A site on the putative streptomycin 3''-adenylyltransferase of Bacilli poses a mixed chemical problem. Its exposed helical surface sets a few nonpolar side chains among charged and hydrogen-bonding groups, so a binder must cover the former without stranding the latter away from water.

The target sequence: MSINNGGIIVVHQLLAQMENGYMKIIKENLVGIYLHGSYAFGTYCHSVSDLDVLIVVYEKLTIDEKKQLLDYTINILDKWAPKKGIEFHVLQLKDTINLSYPIPFDLHFSPIHRSRYLTNKNKYIEDMMGYDEDLVAHLMITKLYGKVLVGKPIDSVFGWIDQKKYFESIVADVKEAKKEIVQQPMYVILNMCRVMAFKQENKILSKRAGGEWGLVHFPTNHHSLIQLALKEYRGETVLLEQYNDSELNDFADIMLSLLFK

The starting design, a 76-residue minibinder: MKRYLTRKQIRFLIEASKKLADSNPEAKIVLDVYVEELELHPSELTVDETLEIMEDHKSVAGEPAEEIIKEFKKLI

Co-folded model of the target and the binder:
């Protein structure tokens, strides 16, 4: 693992600014701010990662509080952000401690939606509340590997998560592998490795660790594809043409067969 | 059922959005941000989300943005 000292300083500055700014906006309504994703797994790299955040509150935010949170993120935090930006969900404690499926959220921001917010702030806020089936996996990662930026301990905020619901959530990432693998080989390959590690060994792994698990547990004829996916995931340039379509299709067929039998 | 963008669709969106940004000062900031999002997050973009995003962009870019939507739909 390569850790840039400048990247460590920038991430710590970002997290301090996030803590201070979000606390000033949310005040006594804040339960805590939690980091998940690559940061929680210890695979965070400022030049290639995003920063994945859960903000837990007692009560839903007002429209004004949501605008302040989004404006602070985009106008202040983004200058310190990793290359792929900051993603967050705002959740109520009642929904993180006693889960309903699908899990409700009060606000969601992803860097891919930055232009939508800039276009019409009120419409964005109205659209970006609801339910998200992906949150099951986010909450599981947070519970097992999460880091507390500020607030209450993880064990007092994130309740029991049904492993069957977790499995359904991660299977959704790969169930269309046959249709998607040629266009999105890195993500399908690494997510399939993660799903199989969970199915076969009950392990909840990062994409990197999933690929490494696959290199140990899958037949060697798939290893060149997994190695390419890991190379691309690390931020190295991999052209789509370097993946062999026939090998990709074979990988998808075999792994889907194993997954559903 | 999610349909993710193909690399061809992403390249089209980037090229079309850059061209529109260069000719439309009022939309330039929004479209330049959108191009950066496409370049950084290609694997997370679905067709349905993209159509929603482009529909929102019409409020700043007008009818030229509508033409991009029509051309994009031909790539679906």
């Amino acid at each position: 693992m390569s850790i840039n000292n400048g990247g460590i300083i920038v991430v710590h500055q970002l997290l301090a600014q996030m803590e201070n700014g979000y606390m000033k906006i949310i005040k006594e309504n804040l339960v805590g701010i939690y980091l998940h994703g690559s940061y929680a797994f210890g695979t965070y790299c400022h030049s290639v990662s995003d920063l994945d955040v859960l903000i837990v509150v007692y009560e839903k935010l007002t429209i004004d509080e949501k605008k302040q949170l989004l404006d602070y993120t985009i106008n202040i935090l983004d200058k310190w952000a990793p290359k792929k930006g900051i993603e967050f969900h705002v959740l109520q404690l009642k929904d993180t401690i006693n889960l309903s499926y699908p899990i409700p959220f009060d606000l969601h921001f992803s860097p891919i939606h930055r232009s939508r917010y800039l276009t019409n702030k009120n419409k964005y806020i109205e659209d970006m509340m609801g339910y998200d089936e992906d949150l099951v996996a986010h909450l599981m990662i947070t519970k097992l590997y999460g880091k507390v930026l500020v607030g209450k301990p993880i064990d007092s905020v994130f309740g029991w998560i049904d492993q069957k619901k977790y499995f359904e959530s991660i299977v959704a990432d790969v169930k269309e592998a046959k249709k998607e693998i040629v266009q999105q080989p890195m993500y399908v390959i690494l997510n399939m490795c993660r799903v199989m590690a969970f199915k076969q060994e009950n392990k909840i792994l990062s994409k990197r660790a999933g690929g490494e698990w696959g290199l140990v547990h899958f037949p060697t004829n798939h290893h060149s594809l997994i190695q390419l996916a890991l190379k691309e995931y690390r931020g190295e340039t991999v052209l789509l043409e370097q993946y062999n379509d026939s090998e990709l299709n074979d990988f998808a067929d075999i792994m889907l067969s194993l997954l559903f039998k | 059922m999610k349909r993710y963008l193909t690399r061809k669709q992403i390249r089209f969106l980037i090229e079309a959005s850059k061209k529109l940004a260069d000719s439309n000062p009022e939309a330039k900031i929004v479209l330049d941000v959108y191009v950066e999002e496409l370049e950084l997050h290609p694997s997370e973009l679905t067709v349905d989300e993209t159509l929603e995003i482009m529909e929102d962009h019409k409020s700043v870019a007008g009818e030229p943005a509508e033409e991009i939507i029509k051309e994009f739909k031909k790539l679906i």

No experiment stands behind the structures or binding outcomes described here; all are predictions. Each variant carried substitutions in the working design, meaning the best binder so far.

## Variant 1: D56E

The binder's Asp56, in helix 3, formed salt bridges with target Arg116 and Lys123, close to the like-charged Asp127. As a variant of the starting design, D56E was predicted to be about equally effective, and it was not kept. Glu56 lay against both basic residues but bridged only to Arg116 and remained near Asp127, so extra packing may have offset the lost bridge.

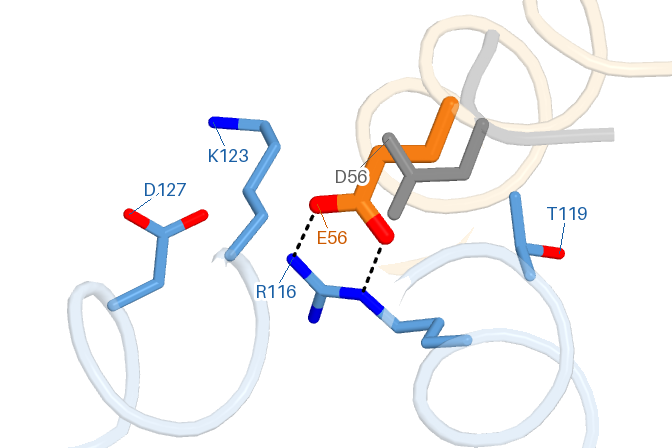
D56E, with the old side chain gray, the new one orange, and target Arg116, Lys123 and Asp127 blue. Here and below, any dashes link polar atoms that lie close in one sampled model; the text goes by what most predictions agree on, which may be fewer bonds.

## Variant 2: S59E

Ser59, also in binder helix 3, only grazed target Thr119. S59E appeared to leave predicted binding about the same and was set aside. The glutamate reached target Asn120 and hydrogen-bonded to it, but such a bond may be worth little more than the bonds to water it replaces.

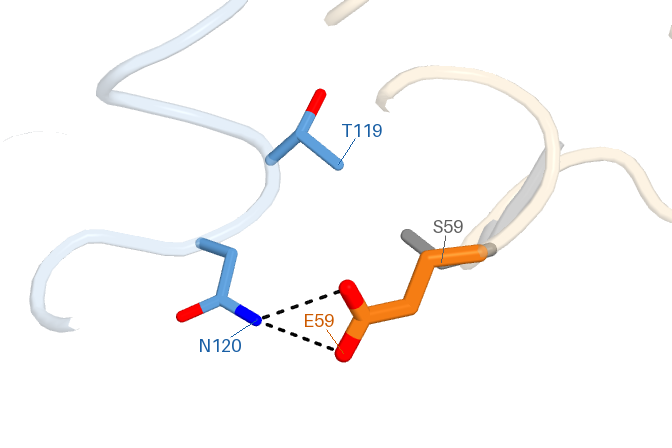
S59E beside target Thr119 and Asn120.

## Variant 3: E37W/L40T

In binder helix 2, Glu37 lay against target Pro111, Ile112, Arg114 and Ser115, hydrogen-bonding to the backbone of the last two and to the serine side chain. Leu40 rested on target Lys83. The E37W/L40T variant was predicted to associate less readily than the working design and was dropped. It could not be placed reliably on the target. Tryptophan cannot accept hydrogen bonds as a carboxylate does, a plausible cause, though L40T may have contributed.

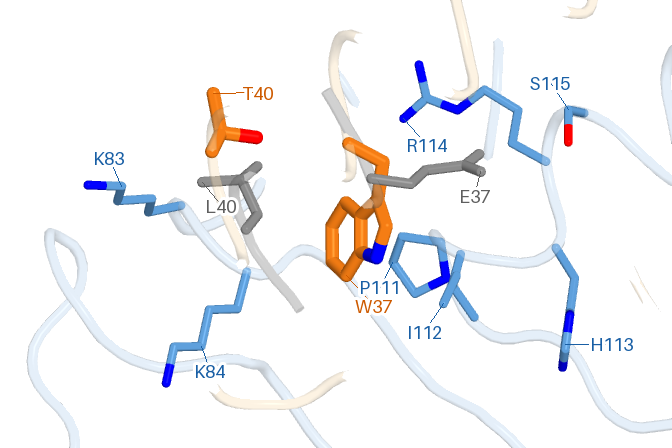
E37W/L40T with target Lys83, Lys84 and Pro111 through Ser115.

## Variant 4: L40I

This substitution exchanged the binder leucine touching target Lys83 for its isomer. L40I was predicted to be a far weaker binder and was not kept. No dependable binding geometry emerged, so contacts cannot explain the size of the loss.

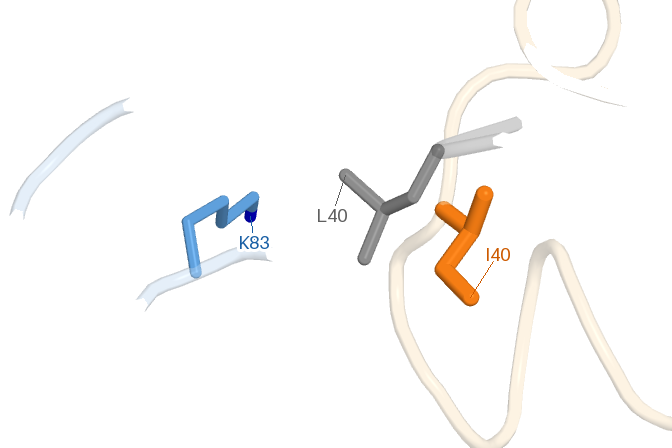
L40I near target Lys83.

## Variant 5: L45F

Leu45, in the loop between binder helices 2 and 3, leaned on target Ile112. L45F appeared to improve binding in the prediction and became the working design. Phe45 kept the same partner, and its broad ring probably covered that nonpolar side chain better. Nearby, Leu40 eased off target Lys83, binder His41 lost its hydrogen bond to the target's Lys84 backbone, and binder Glu44 no longer sat near the like charge of target Asp50.

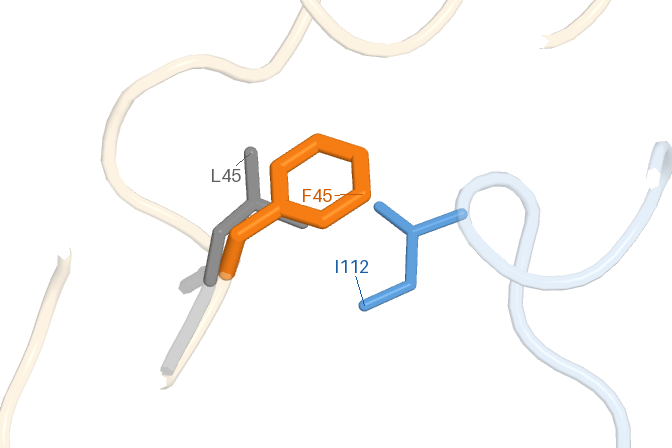
L45F against target Ile112.

## Variant 6: E49F/D56E

In binder helix 3, Glu49 skimmed target Ile112 and His113, while Asp56 still paired with target Arg116 and Lys123. The E49F/D56E variant was expected to associate about as readily as the working design, which stayed unchanged. Phe49 settled against target Ile112, His113 and Arg116, and Glu56 held Arg116 but not Lys123. The binder's Leu40 and His41 regained their earlier contacts. Added contacts evidently need not raise a design's rank.

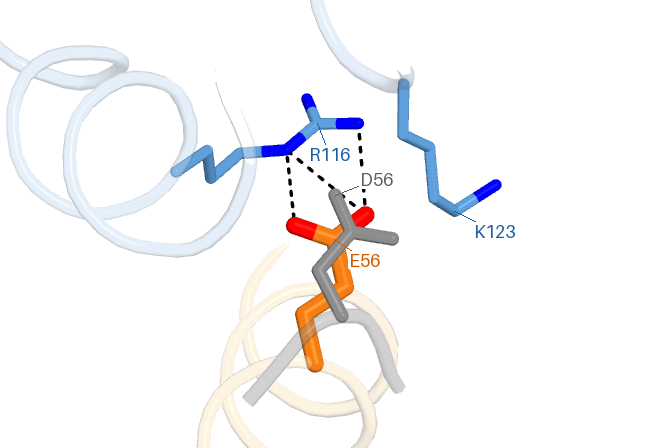
D56E, from this pair, with target Arg116 and Lys123.

## Variant 7: L40I/D56E

In the working design, Leu40 only brushed target Lys83, and Asp56 retained its salt bridges. L40I/D56E was predicted to be a stronger binder, and both substitutions were carried forward. Ile40 rested on target Lys84, while Glu56 bridged to target Arg116 and lay along Lys123. Binder His41 recovered its bond to the target backbone, although binder Glu44 returned near target Asp50 and binder Glu37 lost packing against target Arg114.

L40I alone had fared very badly before Phe45 was present. Its value therefore seems to depend on the surrounding sequence, whether through Phe45, Glu56 or both.

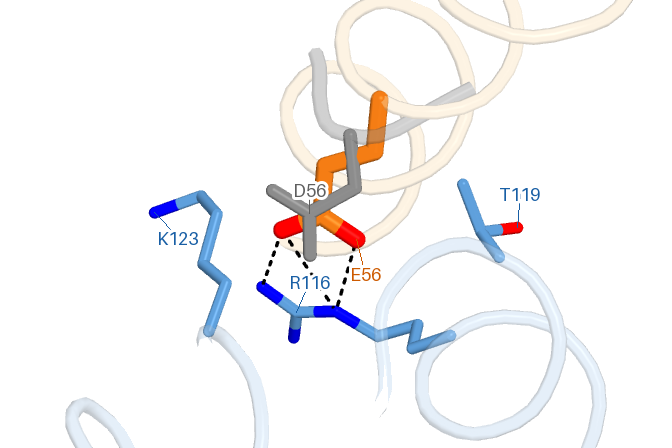
D56E, from this pair, with target Arg116, Thr119 and Lys123.

## Variant 8: Y34T/E49S

Tyr34, in binder helix 2, made glancing contact with target Ser115, and Glu49 now hydrogen-bonded to target His113. Y34T/E49S appeared to impair predicted binding severely and was discarded. Its placement on the target was uncertain. Serine may be too short to reach His113, and threonine, which branches close to the backbone, may have unsettled helix 2; the two effects cannot be separated.

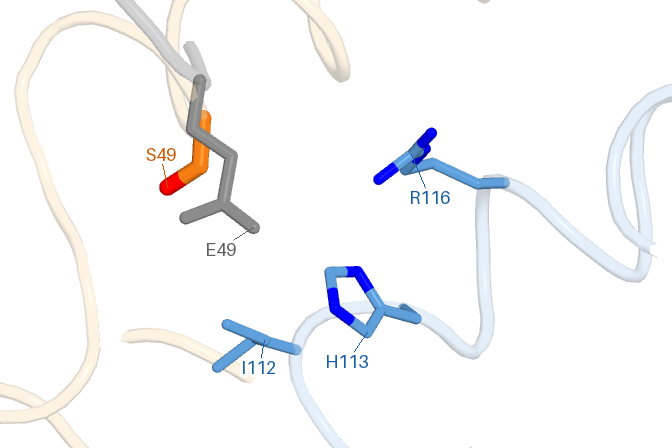
E49S with target Ile112, His113 and Arg116.

## Variant 9: E37R/E49R

These substitutions reversed two binder charges. Glu37 had been lying against target Pro111 and Ile112 and forming a salt bridge with Arg114, while Glu49 bonded to target His113. The variant was predicted to associate far less readily than the working design and was not kept. No trustworthy arrangement was found, but repulsion between the new arginines and the target's Arg114 and Arg116 is a reasonable inference.

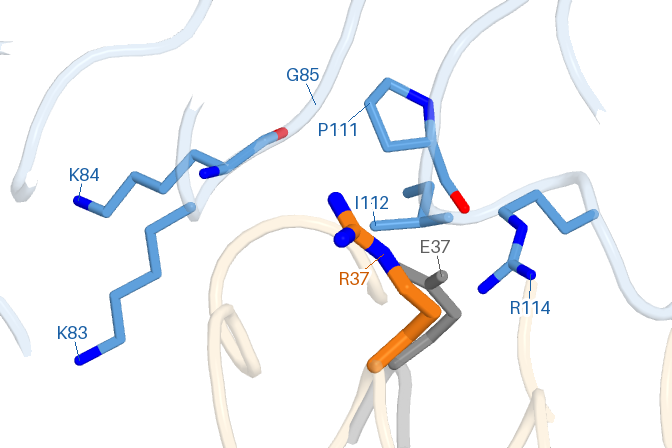
E37R, laid onto the working design's pose, with target Lys84, Pro111, Ile112 and Arg114.

## Variant 10: V33A/E49F

Val33, in binder helix 2, touched target Arg114, Ser115 and Leu118, and Glu49 had its bond to target His113. V33A/E49F was modelled as a stronger binder and became the working design. Ala33 kept Arg114 and Ser115 but gave up Leu118, while Phe49 spread over target Ile112, His113 and Arg116. Binder Tyr4 gained a backbone hydrogen bond to target Gln183, binder Met1 left target Glu176, and the binder's Glu44 and Glu56 escaped nearby like charges.

Phe49 had made the same contacts in variant 6 without a net gain. Perhaps the smaller alanine let the ring seat better, but neither substitution can take the credit alone.

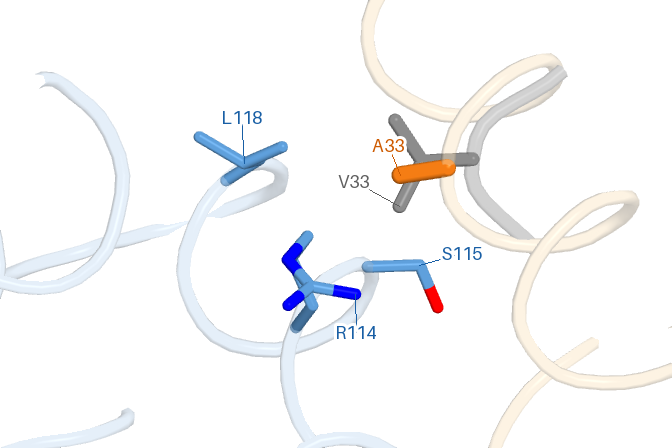
V33A with target Arg114, Ser115 and Leu118.

## Variant 11: E52K/P64G

Glu52, in binder helix 3, formed a salt bridge with target Arg116, whereas Pro64, in helix 4, had no persistent target contact. E52K/P64G appeared to improve computed binding and was carried forward. Lys52 put a positive charge near Arg116, and Gly64 found no lasting partner, so the contacts do not explain the gain. A change within the binder, such as relief of proline strain in helix 4, is possible.

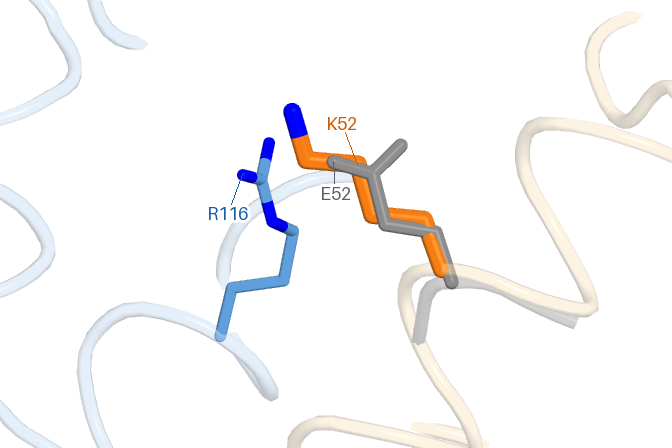
E52K beside target Arg116.

## Variant 12: Y4L/V60Y

Tyr4, in the binder's opening loop, lay against target Glu180 and Gln184 and made its backbone bond to Gln183. Val60, in helix 3, scarcely reached target Thr119. The Y4L/V60Y variant was predicted to associate far less readily and was dropped. Leu4 kept the packing but not the bond, and Tyr60 pressed on Thr119. Despite new contacts elsewhere, binder His57 lost its hydrogen bond to target Ser115, which bonded to binder Glu37 instead. Either substitution may have shifted the binder's seating.

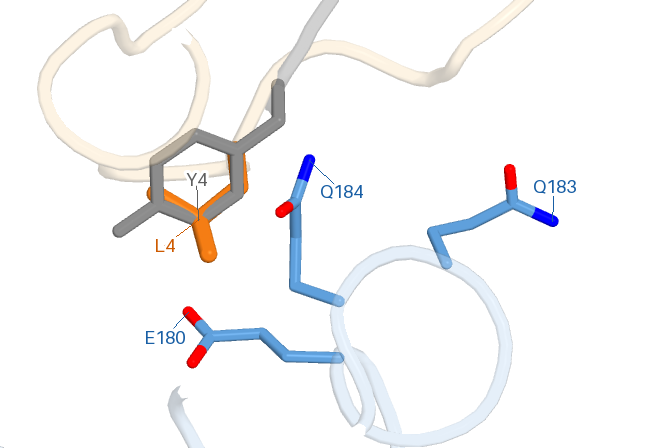
Y4L with target Glu180, Gln183 and Gln184.

## Variant 13: R7M/E56D

Arg7, in binder helix 1, rested on target Leu240, and Glu56 both lay along and bridged to target Arg116. R7M/E56D was predicted to be a far weaker binder and was not kept. Met7 made no stable contact, Asp56 retained only the salt bridge, and binder Met1 left target Lys179. Lost packing in two separate regions plausibly added up.

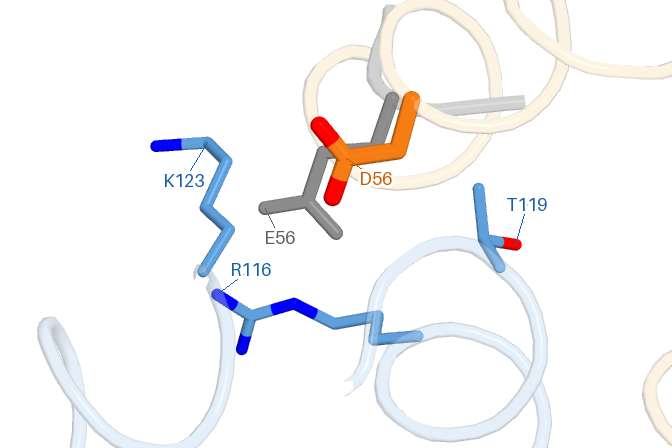
E56D with target Arg116, Thr119 and Lys123.

## Variant 14: E56D/H57T

These neighbours in binder helix 3 engaged adjacent target residues, Glu56 holding Arg116 and His57 hydrogen-bonding to Ser115. E56D/H57T appeared to impair modelled binding and was set aside. Asp56 again kept only the bridge, and Thr57, probably too short for Ser115, merely grazed target Thr119. Binder Glu37 took up Ser115 and left target Pro111.

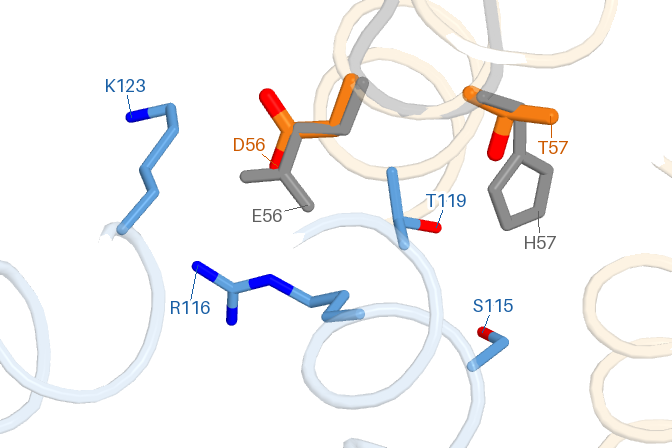
E56D/H57T with target Ser115, Arg116, Thr119 and Lys123.

## Variant 15: E56D/H57L

The same partners of target Arg116 and Ser115 were replaced, this time with a nonpolar residue at 57. The variant was predicted to associate less readily, and the working design stood. Asp56 bridged without packing, Leu57 only brushed target Thr119, and binder Glu37 again traded Pro111 for Ser115. Binder Val30 gained contact with that serine, while binder Ala33 lost target Arg114. Losing the histidine's hydrogen bond probably mattered, but E56D accompanied both replacements and may account for some or all of the decline.

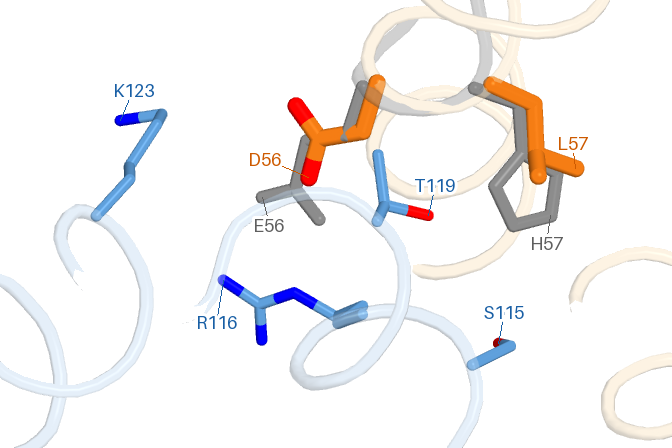
E56D/H57L with target Ser115, Arg116, Thr119 and Lys123.

## The resulting design

The best design overall was variant 11, carrying V33A/L40I/L45F/E49F/E52K/D56E/P64G. It was predicted to bind far better than the start, with a confidently modelled interface.

Its sequence: MKRYLTRKQIRFLIEASKKLADSNPEAKIVLDAYVEELEIHPSEFTVDFTLKIMEEHKSVAGEGAEEIIKEFKKLI

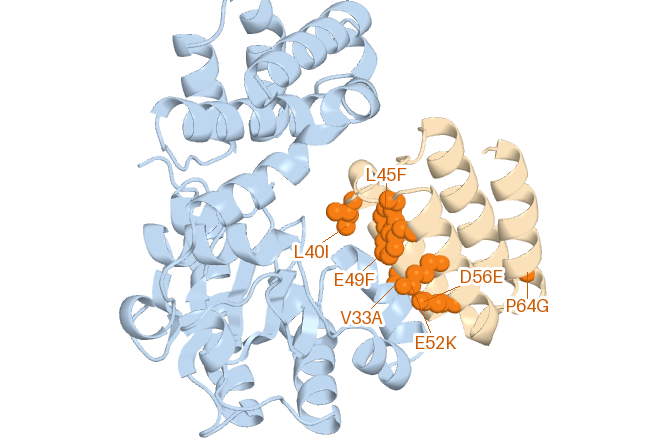
The final complex, with the target pale blue, the binder pale orange, and side chains that differ from the start as orange spheres.

## What this target wants

The predictions favor nonpolar cover around target Ile112, with phenylalanine at binder position 45, the only gain traced to a single substitution. Phe49 over the same patch, a small Ala33 facing target Arg114 and Ser115, and Ile40 against target Lys84 were favored only in combinations, as were Lys52 and Gly64.

Around that patch, they favor designs with Glu37 paired with target Arg114, Glu56 lying along target Arg116, and His57 bonded to target Ser115. Farther out, they favor keeping the binder's aromatic Tyr4 by target Glu180 and Gln184, and its long Arg7 on target Leu240.

The changes to avoid, all judged from paired substitutions, are bulky or positive residues at binder position 37, serine or arginine at 49, threonine at 34, tyrosine at 60, and replacements that give up the contacts at 4, 7, 56 or 57. Even an isomer swap such as L40I was favored in one sequence and strongly disfavored in another, so each preference needs rechecking when the rest of the binder changes.